The target is a GCN5-like N-acetyltransferase from Lactobacillales. The site is a largely acidic surface, where a helix and loop rich in aspartate and glutamate lie beside several strands and a small hydrophobic patch. Every structure and binding outcome here comes from computation, not from experiment.

Target sequence: MRVHTGSETWQHAAALYIRLNVFVLERGIAIEDEFDDNDEPDRVYTVVYSDDGQPAATGRFQTIDDQTMRPGRIATLKAFRGQHLGAQVIVELETYGKAHGYTKSLIHSELTAQGFYERQGYHVVSDIYEEDGVPCVNVAKDL

Starting antibody Fv: VH: QVQLVQSGAEVKKPGSSVKVSCKASGGSFSSYAMHWVRQAPGQGLEWIGRILPLFDITNYNQKFKGRATITADKSTSTAYMELSSLRSEDTAVYYCARVNGKIDYLLDYWGQGTLVTVSS VL: QIQLTQSPSSLSASVGDRVTITCSASSSVAEMYWYQQKPGKAPKAWIYYTNNLESGVPSRFSGSGSGTDYTLTISSLQPEDFATYYCQQKNRSRFTFGGGTKVEIK

Predicted structure:
């Protein structure tokens, strides 16, 4: 497995390919709802590639303020699940954020993913809320 | 410095259509979402929809779906919002607004507004 | 989908007063955005991510809240704070605005 974090055109293509498969095709989210304001050409993504170059897992780098990063759109292709790639994506996004002066990370987590983020050192910092009928909670970590 | 300049005021009859333009300058046009928001006289803000010019993907407030059409022309850095089957209730100032790009979903750049009057 | 109810719809207060505007969502949301609009002008971004002030916004403004209930507070009202304030939420790529709160100076 090889990981890259950047905003190259091929990196965008890889990240959006993963999200199309996971969020649009598998979960049934409409294209116009999945791709949003934060998918502009300069957006930074982490993508984990298999040894044969297939995109396998991704995450999007976002920010709240000058000190707080907000990773989002964390997805792993079905065929590559169960290999800790989501955790690897989070570590790489955190490494990128630290290198760029961020000292905190906040994630809008689906409630079912709370345990995954807690194993990465995140802790709950909000009440439960809903997004499109899906229960969510905010989790945060000092970097 | 991003600037959004909209087309001039229009007076329309019920049942007709209006197409408002929004020309962007001072930054990348196709890189950022463009939103349309209206405000009837003495009323609040109402989101109409938005376009992602890079992908040519639109999303609409359900209230306007079937009547509103948002488009973009990347070659002229101009977004358009067309509203059909106009009624007196569509009398409003129509704004284009662009996201900041660094701050999620924040509409930081606004056009000057275009008054559309629908008179019977 | 999500409706935002602002209260009060209007208020009148004296210079130096503490003013609180509320925004209630019909279901829980992750964060809230606020805009200031003066008569005859386009709205201006004011507060983002619930409690972050946009550049140039005076420190007498603050935002807070979670779940369904959010507030904008002006600690010591000034004459230039006469405006209408709108809350805004997003659900994926869809936006909703509150009905606005008009602040008048006595």

Numbering is sequential along each chain. Binder residues are marked VH or VL, and all others belong to the target. Each trial is compared with the reference, the best design so far, which is initially the starting Fv.

## Trial 1: VH Arg50Lys

VH Arg50 forms a salt bridge with target Asp37 and a hydrogen bond to the Glu32 backbone. If it becomes lysine, the complex is predicted to form far less readily. No reliable binding arrangement emerges, and the substitution is dropped. Lysine keeps the charge but probably cannot span both partners as arginine's broad guanidinium group does.

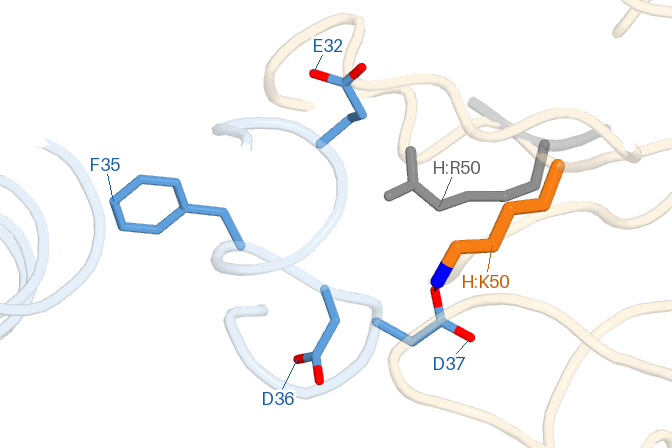
VH Arg50Lys, with the old side chain gray, the new one orange, and target Glu32, Phe35, Asp36 and Asp37 blue. Only one of the repeated predictions is pictured each time, with dashes for its possible hydrogen bonds; the text follows the consensus of the predictions, so the two can differ.

## Trial 2: VH Ile57Leu

VH Ile57, in CDR-H2, rests against target Glu32 and Phe35. Leucine is expected to improve binding, and this variant becomes the reference. It keeps those contacts and adds Ile31, while VH Phe55 reaches target His12. Moving the branch farther from the backbone seems to fit the hydrophobic patch better.

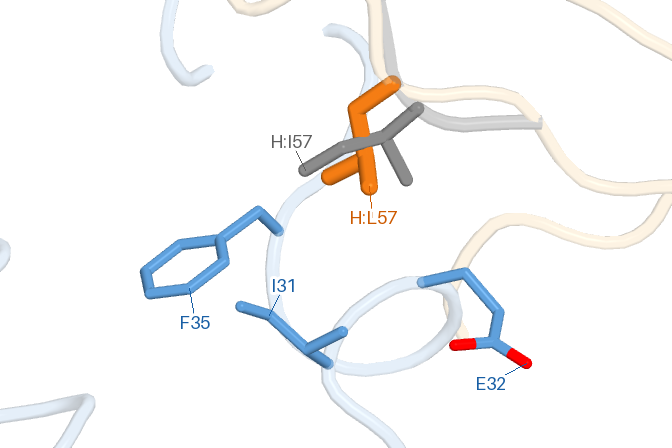
VH Ile57Leu with target Ile31, Glu32 and Phe35.

## Trial 3: VH Thr58Lys

VH Thr58 only grazes target Glu32. Predicted affinity with lysine turns out far lower, so threonine stays. The lysine is just as peripheral, but VH Phe55 loses target His12 and Leu16, and VH Leu52 loses Asp36. New hydrogen bonds elsewhere do not compensate. Threonine may help hold CDR-H2 in shape.

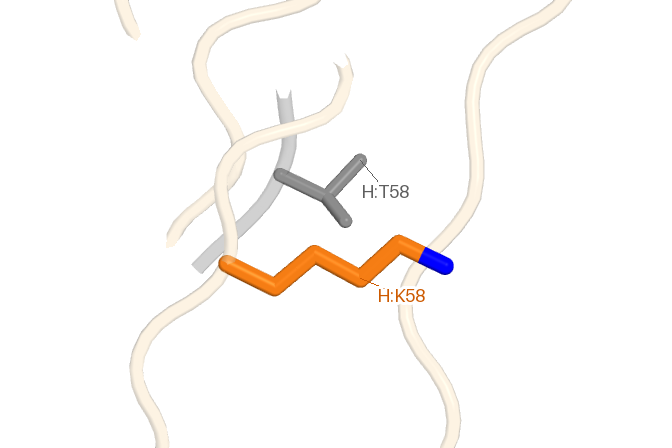
VH Thr58Lys, with no target residue near enough to draw.

## Trial 4: VL Asn52Leu

VL Asn52, in CDR-L2, lightly brushes target Ile64 and Asp65. The computed call for leucine is that binding is about flat, and the reference stands. Leucine engages no more closely, and VL Tyr49 loses target His108. This edge position probably contributes little.

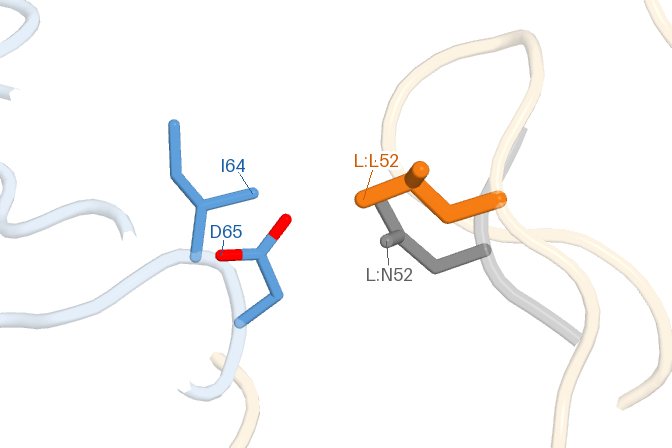
VL Asn52Leu beside target Ile64 and Asp65.

## Trial 5: VH Tyr105Ser + VL Arg92Lys

VH Tyr105 lies across target Asp36 to Asn38, hydrogen-bonding to both ends. VL Arg92 touches Asp33 and forms salt bridges with Glu34 and Asp132, though it sits near the like charges of Arg27 and Arg73. With both substitutions, the modelled complex forms less readily, and neither is kept.

VL Lys92 retains the Asp132 bridge, but VH Ser105 makes no lasting contact. The missing aromatic ring is a plausible cause, although the lost Glu34 bridge could also matter.

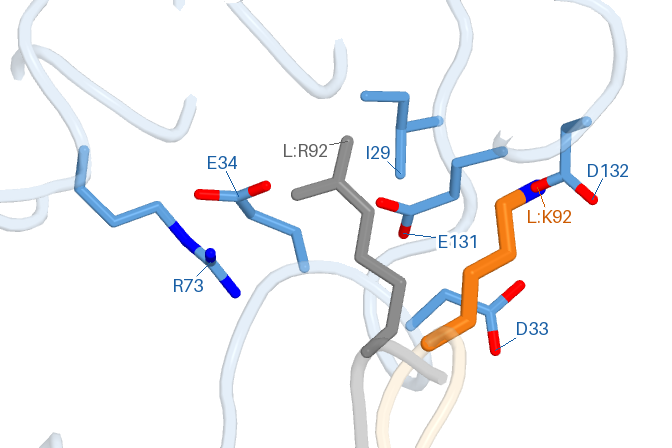
VL Arg92Lys with target Asp33, Glu34, Arg73 and Asp132.

## Trial 6: VH Ala33Gly + VL Ser28Asp + VL Arg92His

VH Ala33 touches target Asp37, VL Ser28 touches Tyr129, and VL Arg92 pairs with Glu34 and Asp132. The combination is expected to leave binding roughly as is, and it is not carried forward.

VH Gly33 hydrogen-bonds to Asp37 through its backbone, VL Asp28 stays against Tyr129, and VL His92 hydrogen-bonds to Asp132. Relief from nearby positive charges and a new bridge from VL Lys90 to Glu131 may offset the lost salt bridges.

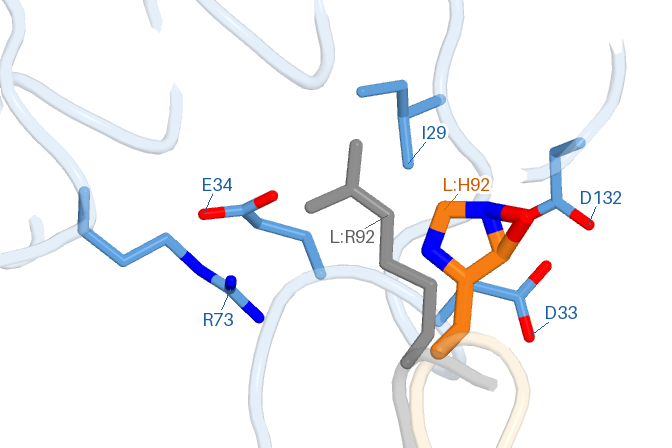
VL Arg92His with target Ile29, Asp33, Glu34, Arg73 and Asp132.

## Trial 7: VH Leu52Val + VL Tyr49His

VH Leu52 sits against target Phe35 and Asp36. VL Tyr49 contacts Ile64 and Arg70 and hydrogen-bonds to His108. Computed affinity after these substitutions turns out far lower, and the reference holds. The Fv cannot be placed with confidence. Both replacements are shorter and may fall short of their partners, but their effects cannot be separated.

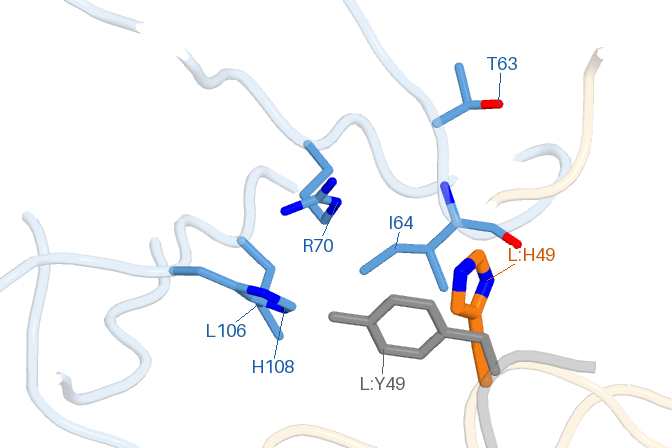
VL Tyr49His near target Ile64, Arg70 and His108.

## Trial 8: VL Ser93Asn

VL Ser93, in CDR-L3, hydrogen-bonds to the target Glu32 backbone and touches Asp36. The call for asparagine is that predicted binding is sharply down, so serine stays. The backbone bond survives, but VH His35 loses its bond to Asp37, and VH Ser31 and VH Tyr32 part from Pro41 and Glu40. The larger side chain may shift the Fv enough to lift CDR-H1 off the acidic loop.

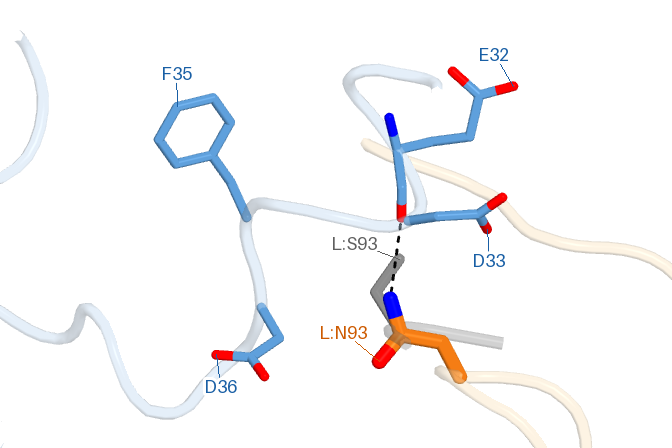
VL Ser93Asn with target Glu32, Asp33, Phe35 and Asp36.

## Trial 9: VH Ala33Lys + VL Tyr48Ile + VL Arg92Tyr

VH Ala33 lies against target Asp37, framework residue VL Tyr48 skims Ile64, and VL Arg92 bridges to Glu34 and Asp132. If all three change, the complex is predicted to form far less readily, and none is kept. There is no dependable structure to inspect. Lysine may be too bulky for alanine's space despite its complementary charge, and tyrosine cannot form salt bridges, but the cause is unresolved.

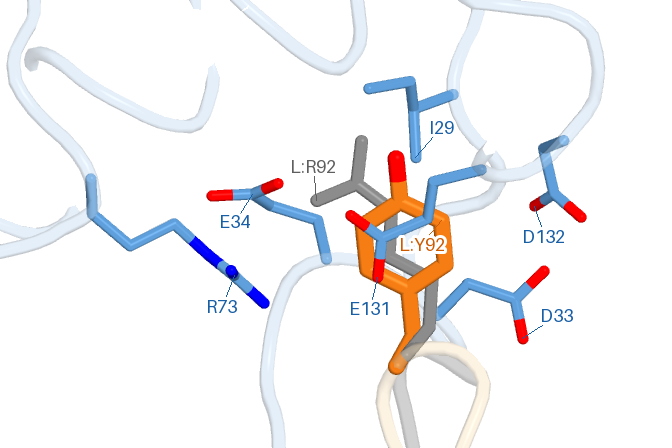
VL Arg92Tyr among target Asp33, Glu34, Arg73 and Asp132.

## Trial 10: VH Leu52Val + VL Tyr49Lys

VH Leu52 covers target Phe35 and Asp36, while VL Tyr49 meets Ile64, Arg70 and His108. This pair is expected to weaken binding greatly and is dropped. Again no convincing complex results. The valine shared with trial 7 is suspect, but both trials also remove the tyrosine, and lysine could additionally repel Arg70.

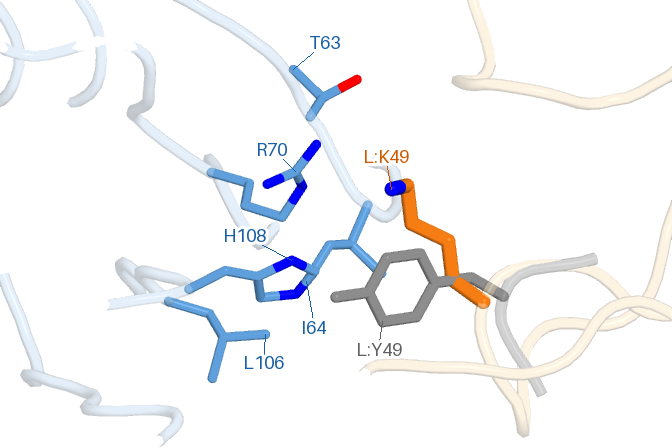
VL Tyr49Lys near target Ile64, Arg70 and His108.

## Trial 11: VH Ile103Pro + VL Asn91Arg

VH Ile103, in CDR-H3, has no persistent target contact, and VL Asn91 hydrogen-bonds to target Asp132. Modelled affinity following the pair turns out higher, and both enter the reference.

VL Arg91 bonds to the Glu130 backbone and lies along Glu131, while VH Pro103 just reaches Thr63. Hydrogen bonds from VH Tyr105 to Asp36 and VL Ser93 to Glu32 lapse. Proline may stiffen its loop and arginine may suit the acidic strand, so either could explain the gain.

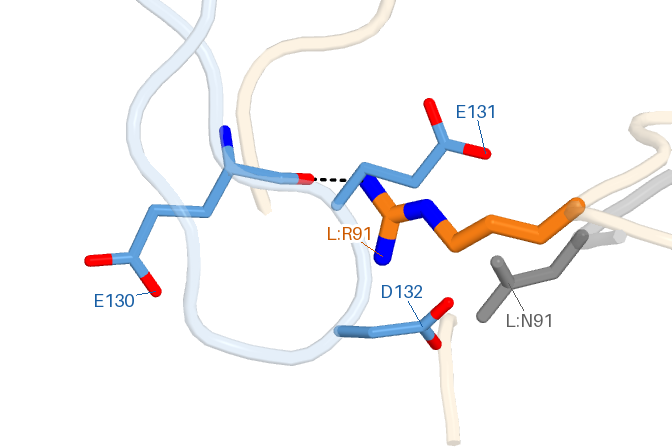
VL Asn91Arg with target Glu130, Glu131 and Asp132.

## Trial 12: VH Leu54Ile + VH Pro103Thr + VL Arg91Gln

VH Leu54 touches target Pro41, VH Pro103 grazes Thr63, and VL Arg91 engages Glu130 and Glu131. The computed call is that binding is down, leaving the reference unchanged.

VH Ile54 keeps Pro41, VH Thr103 has no stable partner, and VL Gln91 touches Glu131 and bonds to the Asp132 backbone. These contacts do not explain the decline, though losing proline's rigidity might.

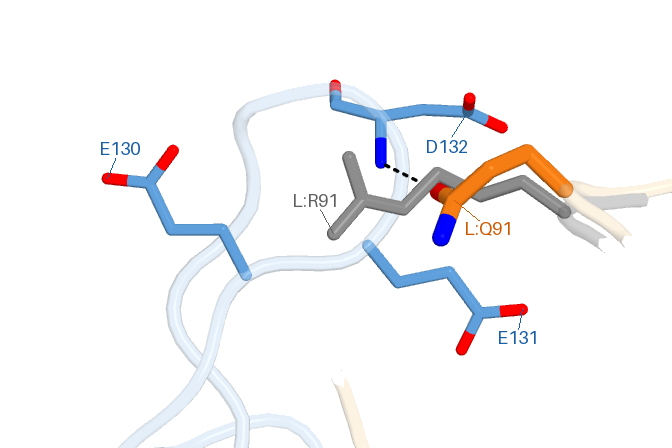
VL Arg91Gln with target Glu130, Glu131 and Asp132.

## Trial 13: VH Ser31Tyr + VH Tyr105Lys

VH Ser31 touches target Pro41, and VH Tyr105 now rests on Asn38. With these substitutions, the complex is predicted to form less readily, so both are set aside.

VH Tyr31 still meets only Pro41, and VH Lys105 finds no steady partner, although VH Pro103 gains contact with the acidic loop. Together with trial 5, this suggests that the tyrosine at VH 105 matters, though neither trial isolates it.

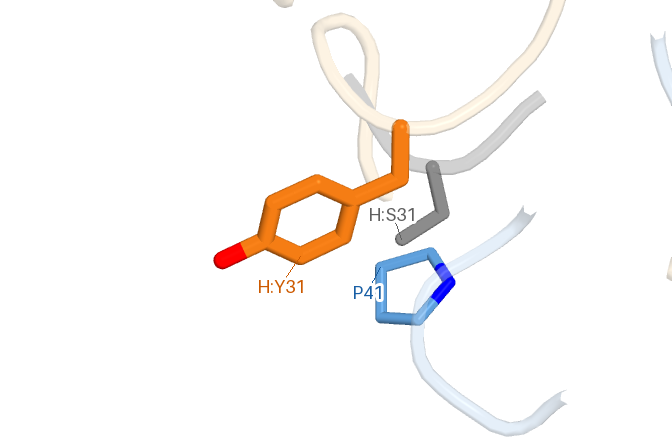
VH Ser31Tyr beside target Pro41.

## Trial 14: VH Asp104Glu + VL Asn51Ser + VL Arg91Gln

In the reference, VH Asp104 only skirts target Asn38, Gln62, Thr63 and Arg70. VL Asn51 has no lasting contact, and VL Arg91 engages Glu130 and Glu131. The set is expected to improve binding and becomes the reference.

VH Glu104 forms a salt bridge with Arg43, rests against Asn38, and hydrogen-bonds to Gln62 and the Thr63 backbone. VL Ser51 stays uninvolved, VL Gln91 repeats its trial 12 contacts, and VH Tyr105 regains its bond to Asp36. Glutamate's extra reach is the likeliest explanation, although it is not tested alone.

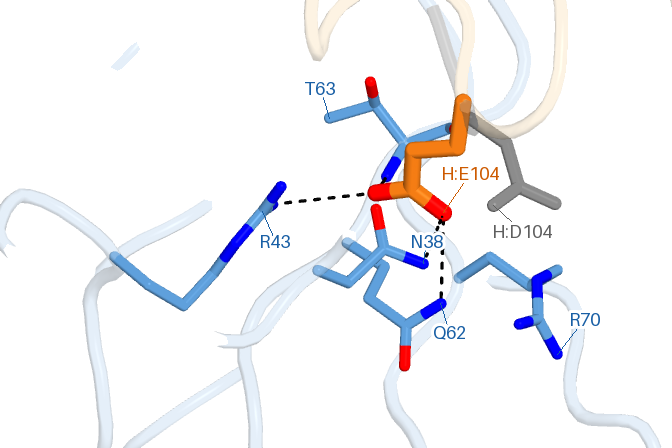
VH Asp104Glu with target Asn38, Arg43, Gln62, Thr63 and Arg70.

## Trial 15: VH Arg50Asn + VL Ser93Ile

VH Arg50 now hydrogen-bonds to the target backbone at Glu32 and Phe35, and VL Ser93 touches Asp33. Predicted affinity after the pair turns out far lower, and the reference stays. No trustworthy arrangement is found. In line with trials 1 and 8, losing the guanidinium group or crowding serine's place could each be responsible.

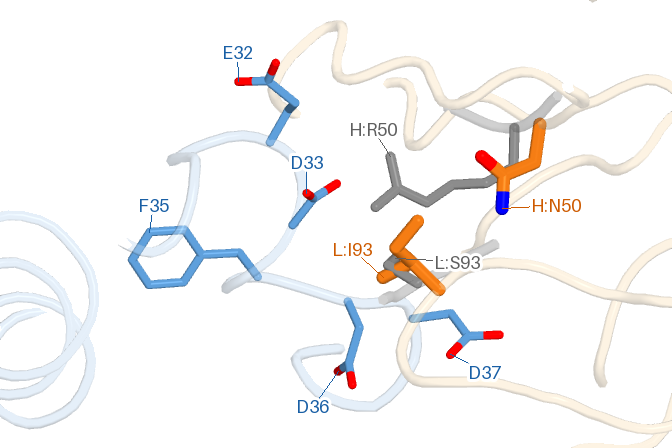
VH Arg50Asn + VL Ser93Ile with target Glu32, Asp33, Phe35, Asp36 and Asp37.

## Trial 16: VH Ser31Arg + VH Leu52Tyr

VH Ser31 contacts target Pro41, and VH Leu52 contacts Phe35 and Asp36. The call here is that modelled binding is down, and neither substitution is kept.

VH Arg31 adds a salt bridge to Asp42, and VH Tyr52 bonds to the backbone of Asp39 and Glu40. However, VH positions 52 and 57 both lose Phe35, and VH Phe55 loses Leu16. The new polar contacts apparently fail to repay the lost hydrophobic packing.

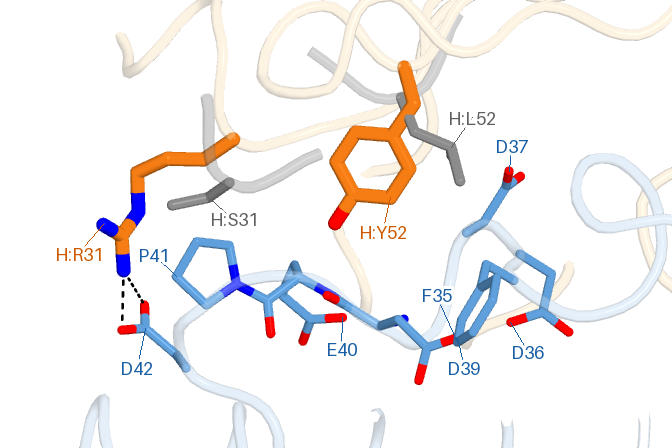
VH Ser31Arg + VH Leu52Tyr with target Phe35, Asp39, Glu40, Pro41 and Asp42.

## The resulting design

The best design is that of trial 14, with far better predicted binding than the start. It carries VH Ile57Leu + VH Ile103Pro + VH Asp104Glu + VL Asn51Ser + VL Asn91Gln.

Final Fv: VH: QVQLVQSGAEVKKPGSSVKVSCKASGGSFSSYAMHWVRQAPGQGLEWIGRILPLFDLTNYNQKFKGRATITADKSTSTAYMELSSLRSEDTAVYYCARVNGKPEYLLDYWGQGTLVTVSS VL: QIQLTQSPSSLSASVGDRVTITCSASSSVAEMYWYQQKPGKAPKAWIYYTSNLESGVPSRFSGSGSGTDYTLTISSLQPEDFATYYCQQKQRSRFTFGGGTKVEIK

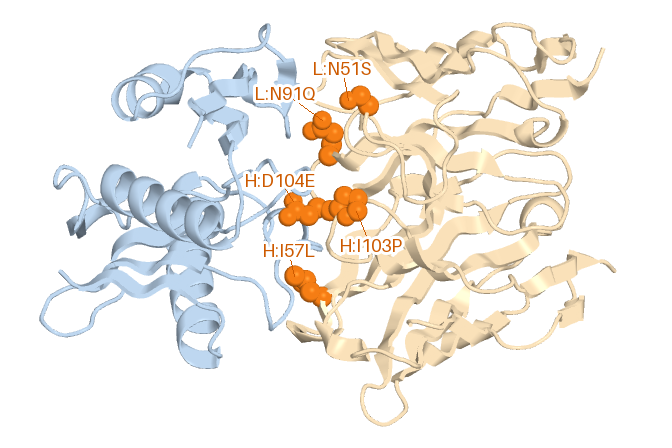
The final complex, with the target pale blue, the binder pale orange, and side chains that differ from the start as orange spheres.

## What the target wants

Along the target's acidic stretch from Glu32 to Asn38, the predictions favor well-placed hydrogen-bond donors: VH Arg50 against the backbone, VH His35 at Asp37 and probably VH Tyr105 at Asp36 and Asn38. VL Lys90 and VL Arg94 supply salt bridges to Asp36 and Asp33.

On the hydrophobic patch, they favor leucine at VH 57 over Ile31 and Phe35, alongside VH Leu52 and VH Phe55. Evidence from combined substitutions supports a glutamate at VH 104 long enough to reach Arg43, proline at VH 103, and tyrosine at VL 49 against Ile64 and His108.

They disfavor replacing VH Arg50, enlarging VL Ser93, putting lysine at VH 58, and trading contact with Phe35 for polar bonds. Although the site is acidic, every variant that introduces a lysine is predicted to bind more weakly, which suggests that shape and reach matter more here than positive charge alone.